The target was the Pathogenicity locus protein from Trichoplax.

Target sequence: MQRKRKKFNNIDEYTNMVIKEELTESDYHDDLTSSFKRAKRNGIKYIKKEDVIKEFTVIPSIGKSLAEDMYNLDINSIEELKMHHPDQMYAKLRAQAAAPMCRCVLYAFRCAVYYASIPIQYHDKQLLKWSSWSDKNVQKLNLNERFKHLF

Starting minibinder sequence: MSLFEKIVSIMNNKKLSKKERLKKALRLGILNKKKYPKDVVKIYSYGFSELIKYMNSEKAKKIKKEGKKNSSEYYTLRSIAKIGEYLMLLELD

The two are predicted to dock like this:
Amino acid sequence: MQRKRKKFNNIDEYTNMVIKEELTESDYHDDLTSSFKRAKRNGIKYIKKEDVIKEFTVIPSIGKSLAEDMYNLDINSIEELKMHHPDQMYAKLRAQAAAPMCRCVLYAFRCAVYYASIPIQYHDKQLLKWSSWSDKNVQKLNLNERFKHLF
Amino acid sequence: MSLFEKIVSIMNNKKLSKKERLKKALRLGILNKKKYPKDVVKIYSYGFSELIKYMNSEKAKKIKKEGKKNSSEYYTLRSIAKIGEYLMLLELD
């Protein structure tokens, strides 16, 4: 599920709206992530597991197994996923696993957070392939500089 | 200077008020986002990454433990990330 696009006909209208939002923002320390934290209050989940998994499988490179893994990491939507760090997701999942975990899972998580965090109009089709996020390709394509928030 | 470098420079310019920085950076970004879509993505990605890095620093942890208001560094980095996000989501007719 992609983030909602905003439509404006006038640069000054949009600029003034954004300035008002930024000048009135609270001093809340974690405000970039606060919305998905509210969905988890009291430890109660209001979303069915099967609906979360169905949503995640829309993501290129994310099959049912990895979608279930993201659900078990307590990630409940693509909107929440954009705030997560692929290396931390992989490390947490590895710590829970009974068997060694392929590093390709990390590459799929990089692809998934890229998909979630960058709006569709800015997607590069090549980067929707998990293999593009291998350590070799990250170096070759300079992805760690281009997308610092994923690394 | 790239669009990315210009916007980061504007947001760090302490001779300008916060409102003036936001206005100048947003107008520049809006006018140039179609020419430089990779720079728009980079503004978001840099701001978010630097904000997380700042929030994990000992300085930021101390401010949080003491219950104090966030620093100007926090708001500058957050604003850079937010400008990138706004520019990516903005649709013009």

Every structure and binding outcome described here came from computation, and none was measured in an experiment.

## Mutant 1: D93Y

After D93Y, the predicted affinity for the target was about the same. D93, the binder's last residue, had only grazed target K7, F8 and N9. The larger tyrosine rested against K7 and N9 without evident benefit, so the starting design remained the parent, the best design so far and the base for the next mutant.

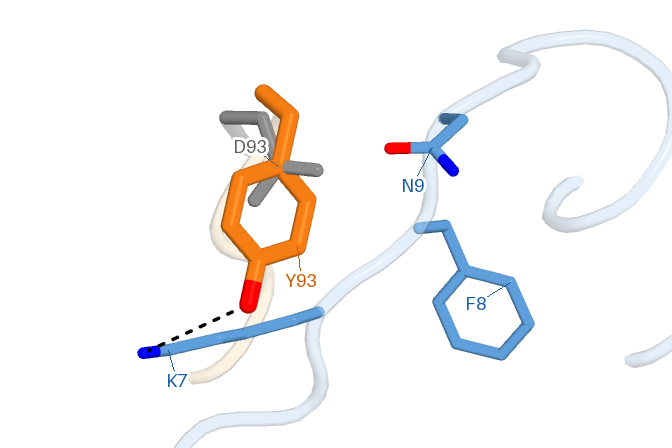
D93Y beside target K7, F8 and N9, with the old side chain in gray, the new one in orange and target residues in blue. Here and below, any dashes link polar atoms that lie close in one sampled model; the text goes by what most predictions agree on, which may be fewer bonds.

## Mutant 2: E91V

The next mutation was E91V, and predicted binding worsened sharply. In the binder's tail, E91 had formed a salt bridge with target R5, packed against R5 and K7, and made backbone hydrogen bonds with K6 and F8. Valine cannot supply that charge, but the mutant had no reliable bound pose, leaving the cause uncertain. E91 was retained.

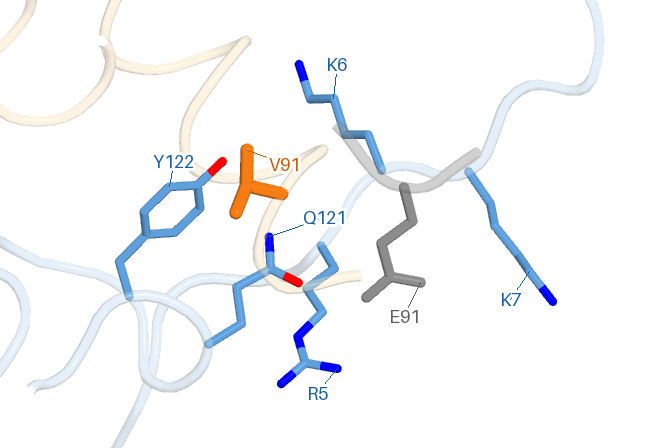
E91V laid onto the parent's pose, with target R5, K6, K7, Q121 and Y122.

## Mutant 3: Y86W

Introducing Y86W was predicted to leave binding essentially intact. On binder helix 5, tyrosine had packed against target Y14, V18 and E22 and hydrogen-bonded to E21 and E22. Tryptophan reached target M17 and kept the bond to E22, but lost the one to E21. The exchange appeared roughly even, and the parent was unchanged.

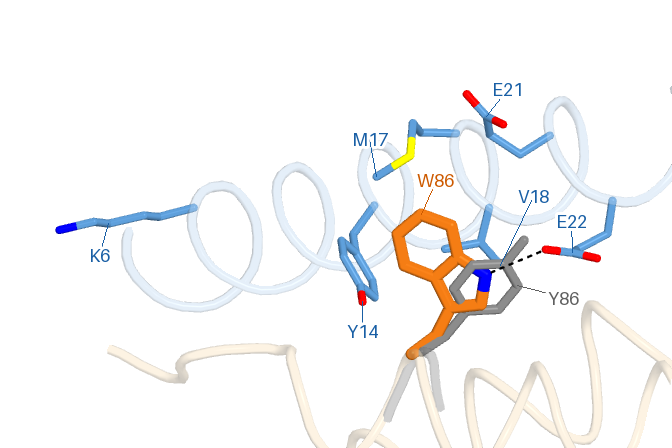
Y86W among target Y14, M17, V18, E21 and E22.

## Mutant 4: Y86R

After Y86R, the predicted affinity was higher. Arginine still packed against target V18, and it formed salt bridges with E21 and E22 where tyrosine had offered neutral hydrogen bonds. A long, positively charged side chain probably suited this acidic patch better than either aromatic ring. This mutant became the parent.

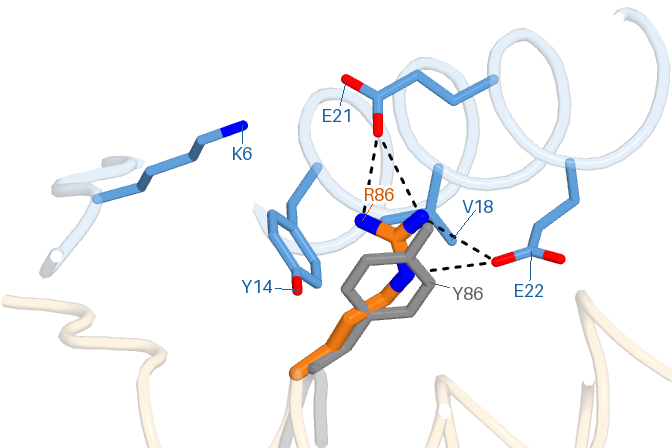
Y86R among target Y14, V18, E21 and E22.

## Mutant 5: K18Q

With K18Q, modelled binding held about level. Lysine and glutamine both lay against target L23 from binder helix 2, so that contact did not seem to need a charge. The parent kept K18.

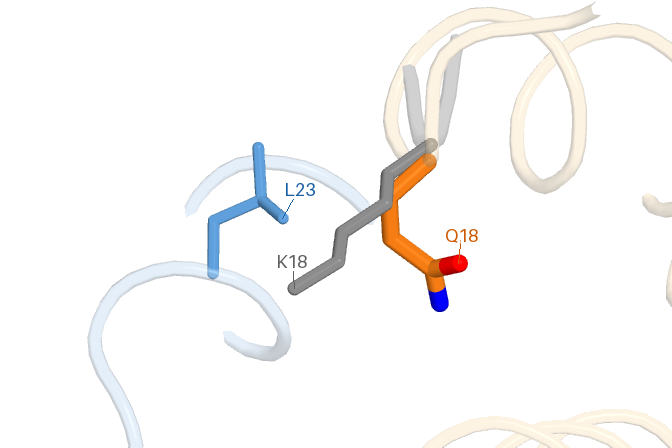
K18Q next to target L23.

## Mutant 6: P37R+F48Q+L89K

Introducing P37R+F48Q+L89K raised predicted binding. On binder helix 3, R37 kept proline's contact with target Y122 and added a hydrogen bond to the Q121 backbone. Q48 gave up phenylalanine's packing against target L32 and M83, stayed against H149, and hydrogen-bonded to the backbone of target K82.

On helix 5, K89 touched target P119 as leucine had, although it brought a like charge near target K82. The new hydrogen bonds may have helped, but this comparison could not apportion credit. All three mutations entered the parent.

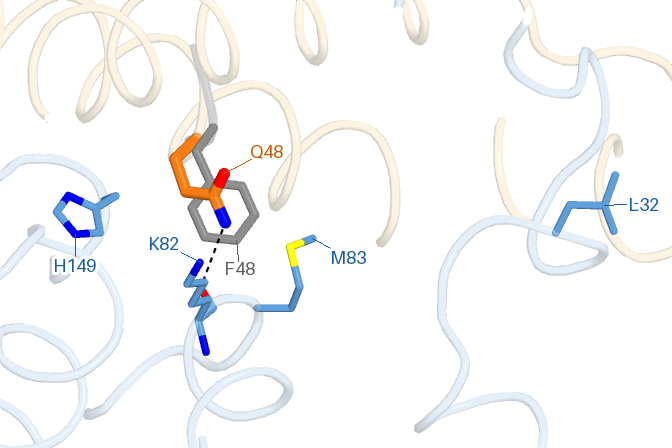
F48Q with target L32, K82, M83 and H149.

## Mutant 7: R37E+S49R+K82E

After R37E+S49R+K82E, the predicted affinity was far lower. E37 lost the bond to target Q121 and scarcely reached Y122, while R49 packed against target K148 and H149 as serine had. Binder K82 had formed salt bridges with target E22 and E25, and its replacement put a negative charge beside E22. Either charge reversal could plausibly have hurt, though neither was isolated. The set was dropped.

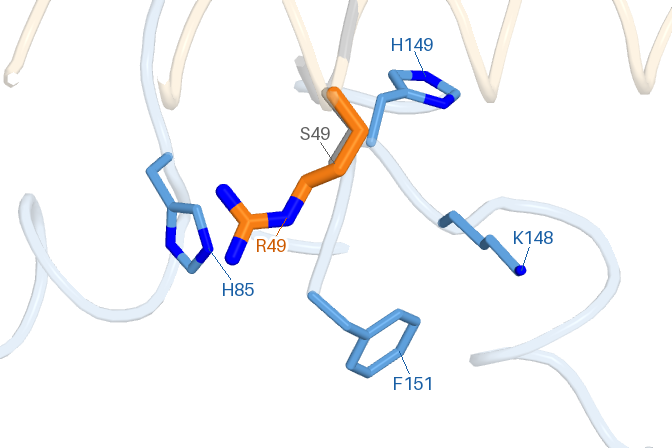
S49R with target H85, K148, H149 and F151.

## Mutant 8: K33E+K68E+R86F

For K33E+K68E+R86F, computed binding worsened. Both binder lysines had been marginal to the interface. F86 packed against target Y14 and V18 but could not replace arginine's salt bridges to E21 and E22. That loss was the likeliest cause, given the Y86R result, although the added glutamates may have contributed. The parent stood.

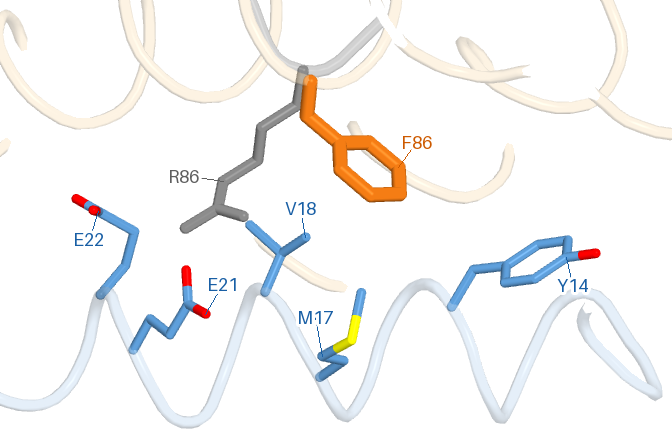
R86F among target Y14, M17, V18, E21 and E22.

## Mutant 9: L26A+I30Y+L31V

Introducing L26A+I30Y+L31V lowered predicted binding greatly. On binder helix 2, A26 still met target T15 and V18, the bulkier Y30 reached N10 as well as I11 and Y14, and V31 nearly lost I11. The pose shifted, and distant contacts went too, including binder S45 against target F147. Reshaping this hydrophobic face probably disturbed the overall fit, and none of the mutations was kept.

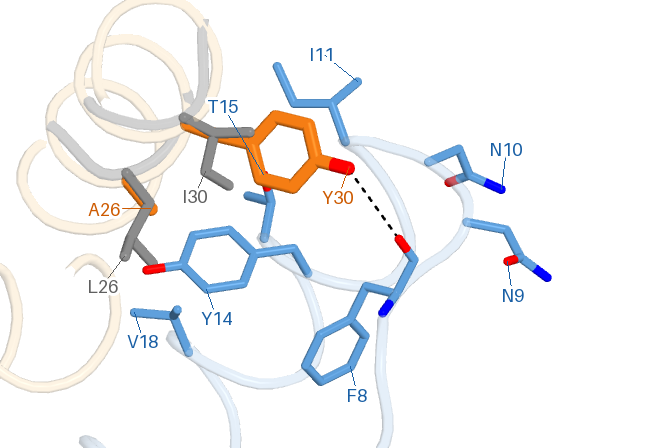
I30Y and L26A, with the old binder laid onto the new pose, near target N10, I11, Y14, T15 and V18.

## Mutant 10: K89M

After K89M, the predicted affinity was lower. Methionine preserved the packing against target P119 and removed the like charge near target K82, so the local contacts did not explain the decline. Elsewhere, binder Q48 lost its bond to the target backbone and binder K19 left target I19, suggesting an indirect effect. K89 stayed.

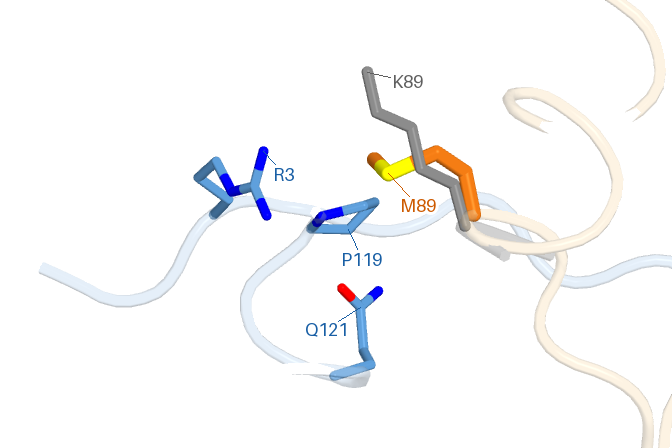
K89M with target R3, P119 and Q121.

## Mutant 11: L92A

Next came L92A, and predicted binding held roughly steady. Neither side chain made a lasting target contact from this tail position. The salt bridge between binder E91 and target R5 disappeared at little apparent cost, which argued against it alone explaining the E91V result. The parent was unchanged.

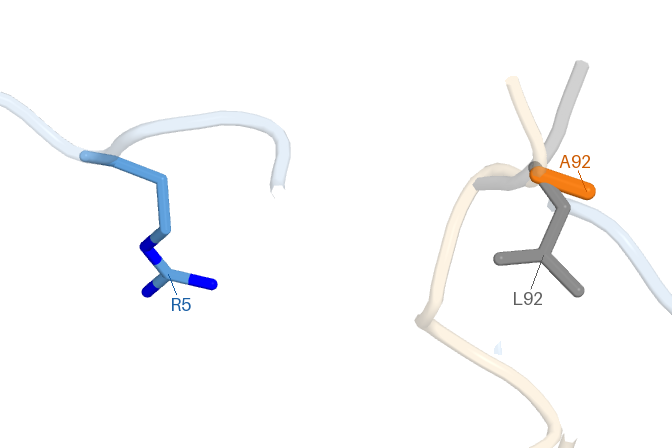
L92A with target R5.

## Mutant 12: L31I

Introducing L31I left modelled binding about where it was. Isoleucine only brushed target I11, against which leucine had packed, while elsewhere binder K64 and N70 gained contacts with target H29 and Y28, respectively. The similar loosening in mutant 9 was therefore probably not that mutant's main problem. L31 was retained.

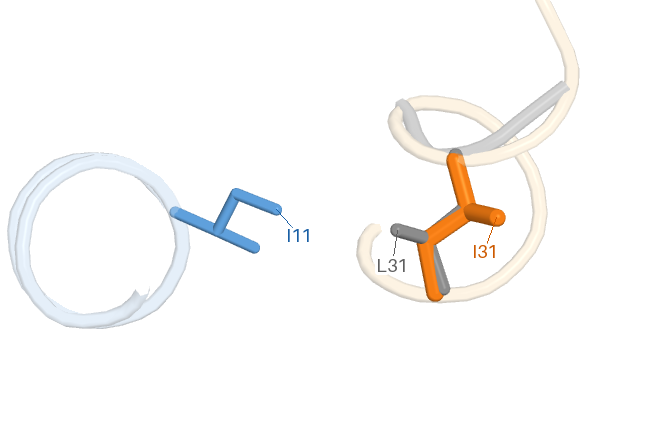
L31I next to target I11.

## Mutant 13: Q48Y

After Q48Y, the predicted affinity was lower. Tyrosine packed against target M83 and H149 but gave up the hydrogen bond to the backbone of target K82. Binder Y44 and I52 also lost their respective contacts with target S117 and M83. The site seemed to prefer a slim hydrogen-bonding amide to an aromatic ring, and Q48 stayed.

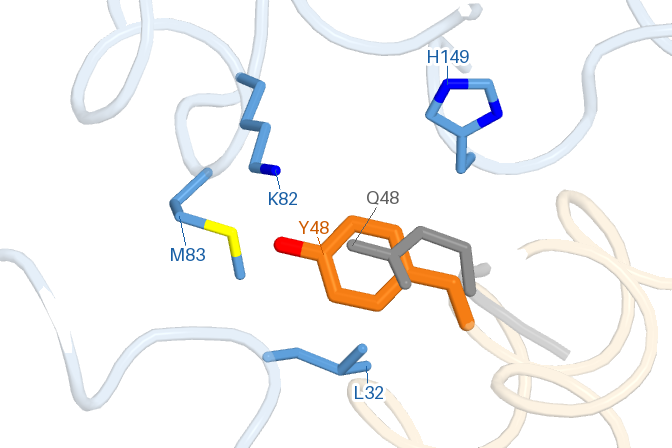
Q48Y with target L32, K82, M83 and H149.

## Mutant 14: K23S+R37F+M55Y

With K23S+R37F+M55Y, predicted binding worsened greatly, and the binder could not be placed with confidence. In the parent, K23 had lain against target I19, R37 had engaged Q121 and Y122, and M55 had just reached M83. Shortening the first, removing the second's hydrogen-bond donor or enlarging the third could each have mattered. All were discarded.

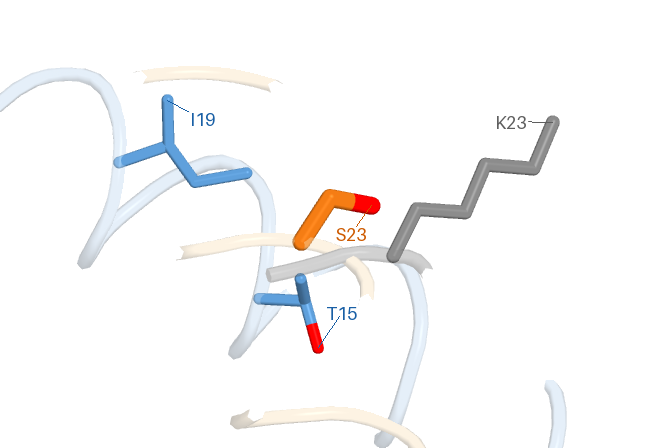
K23S near target T15 and I19.

## Mutant 15: V41N

Introducing V41N was predicted to lower binding severely, and no dependable pose emerged. On binder helix 3, valine had nestled against the rings of target Y122 and F147. Asparagine is similar in size but polar, and burying an amide without hydrogen-bond partners is costly, which may explain the loss. V41 was kept.

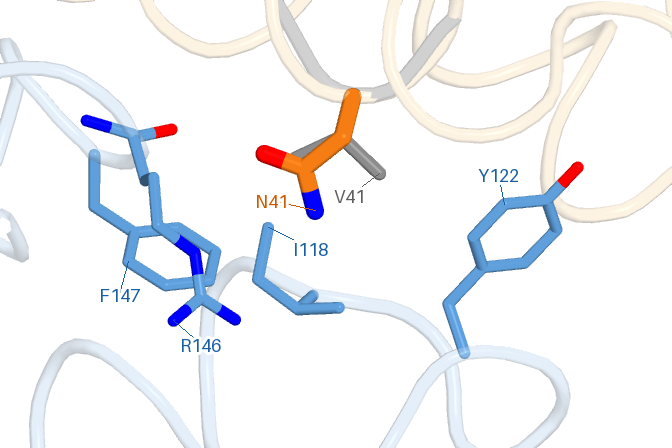
V41N laid onto the parent's pose, with target I118, Y122, R146 and F147.

## Mutant 16: R27K+I52V+M55P

After R27K+I52V+M55P, the predicted affinity was lower. K27 preserved the salt bridge to target D12 but lost arginine's packing against I11. The shorter V52 hardly reached target M83, and P55 made no persistent contact. Proline may also have distorted binder helix 3, since it lacks the backbone NH that helices use for hydrogen bonding. These effects could not be separated, and the parent stood.

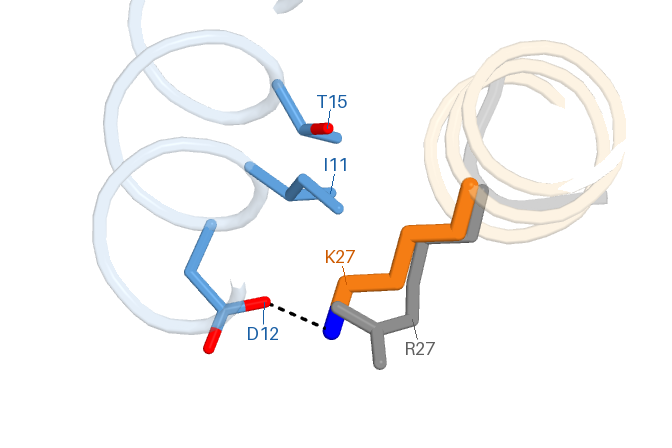
R27K with target I11, D12 and T15.

## Mutant 17: E91Q

For E91Q, computed binding worsened drastically, leaving no trustworthy pose. Glutamine keeps nearly the shape of glutamate but lacks the charge that had paired with target R5. Together with E91V, this suggested that a negative charge mattered here, although mutants 11 and 12 had tolerated losing the salt bridge itself. E91 remained.

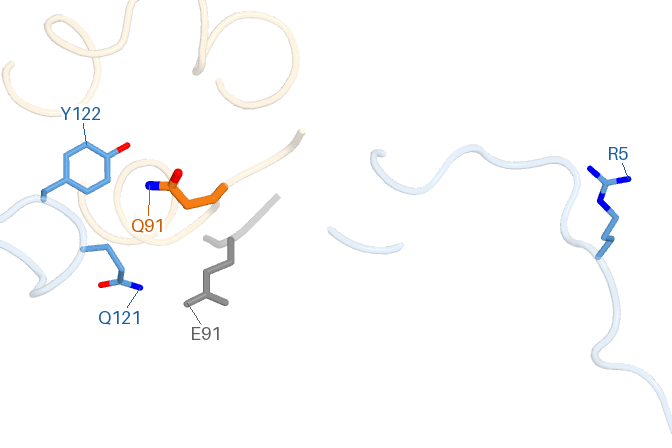
E91Q with target R5, Q121 and Y122.

## Mutant 18: K18Q

Introducing K18Q into the current parent raised predicted binding. Glutamine again lay against target L23, as lysine had, so the local contact did not explain the gain. Farther away, binder M55 settled against target M83, and binder N70 and Y74 hydrogen-bonded to target D27 and the Y28 backbone, respectively, while some other contacts were lost. The same mutation had been neutral before P37R+F48Q+L89K, so its benefit may have depended on that background. It was carried forward.

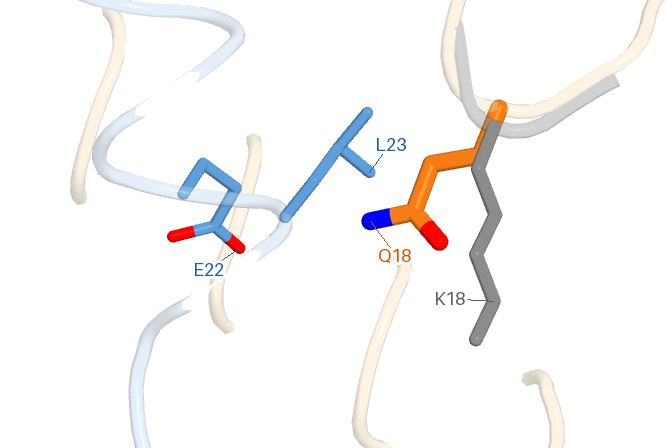
K18Q near target E22 and L23.

## The final design

Mutant 18 was the best design overall. It carried K18Q+P37R+F48Q+Y86R+L89K, had a confidently modelled interface, and was predicted to bind far better than the starting design.

Final sequence: MSLFEKIVSIMNNKKLSQKERLKKALRLGILNKKKYRKDVVKIYSYGQSELIKYMNSEKAKKIKKEGKKNSSEYYTLRSIAKIGERLMKLELD

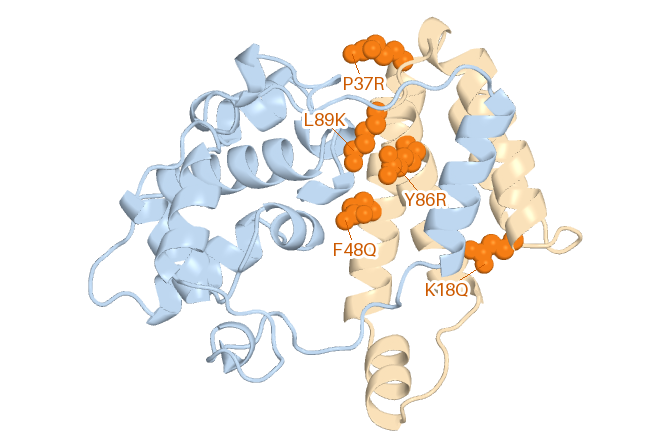
The whole final complex, with the target in pale blue, the binder in pale orange and side chains that differ from the start as orange spheres.

## What the target wanted from a binder

The predictions favored positive charge on binder helix 5, facing target E21, E22 and E25. Arginine at position 86 was the clearest case, while the support for lysine at 82 came from a combined mutant. Lysine also outperformed methionine at 89, despite a nearby like charge.

On helix 3, they favored hydrophobic valine at 41 against target Y122 and F147, flanked by side chains that could hydrogen-bond to the target backbone: glutamine at 48 and, less certainly, arginine at 37. On helix 2, they favored keeping aliphatic L26 and I30 against target I11, T15 and V18, with R27 beside target D12, although none was tested alone. Binder position 91 did best with glutamate, and glutamine at 18 helped only in the later background.

The changes to avoid, by these predictions, were neutralizing binder E91, making position 41 polar and putting tyrosine at 48. Combined mutants also cautioned against acidic residues at 37 and 82, reshaping the hydrophobic face of helix 2, and proline at 55. The substitutions tried at 92 and 93 made little difference, and extra contact alone did not ensure stronger predicted binding.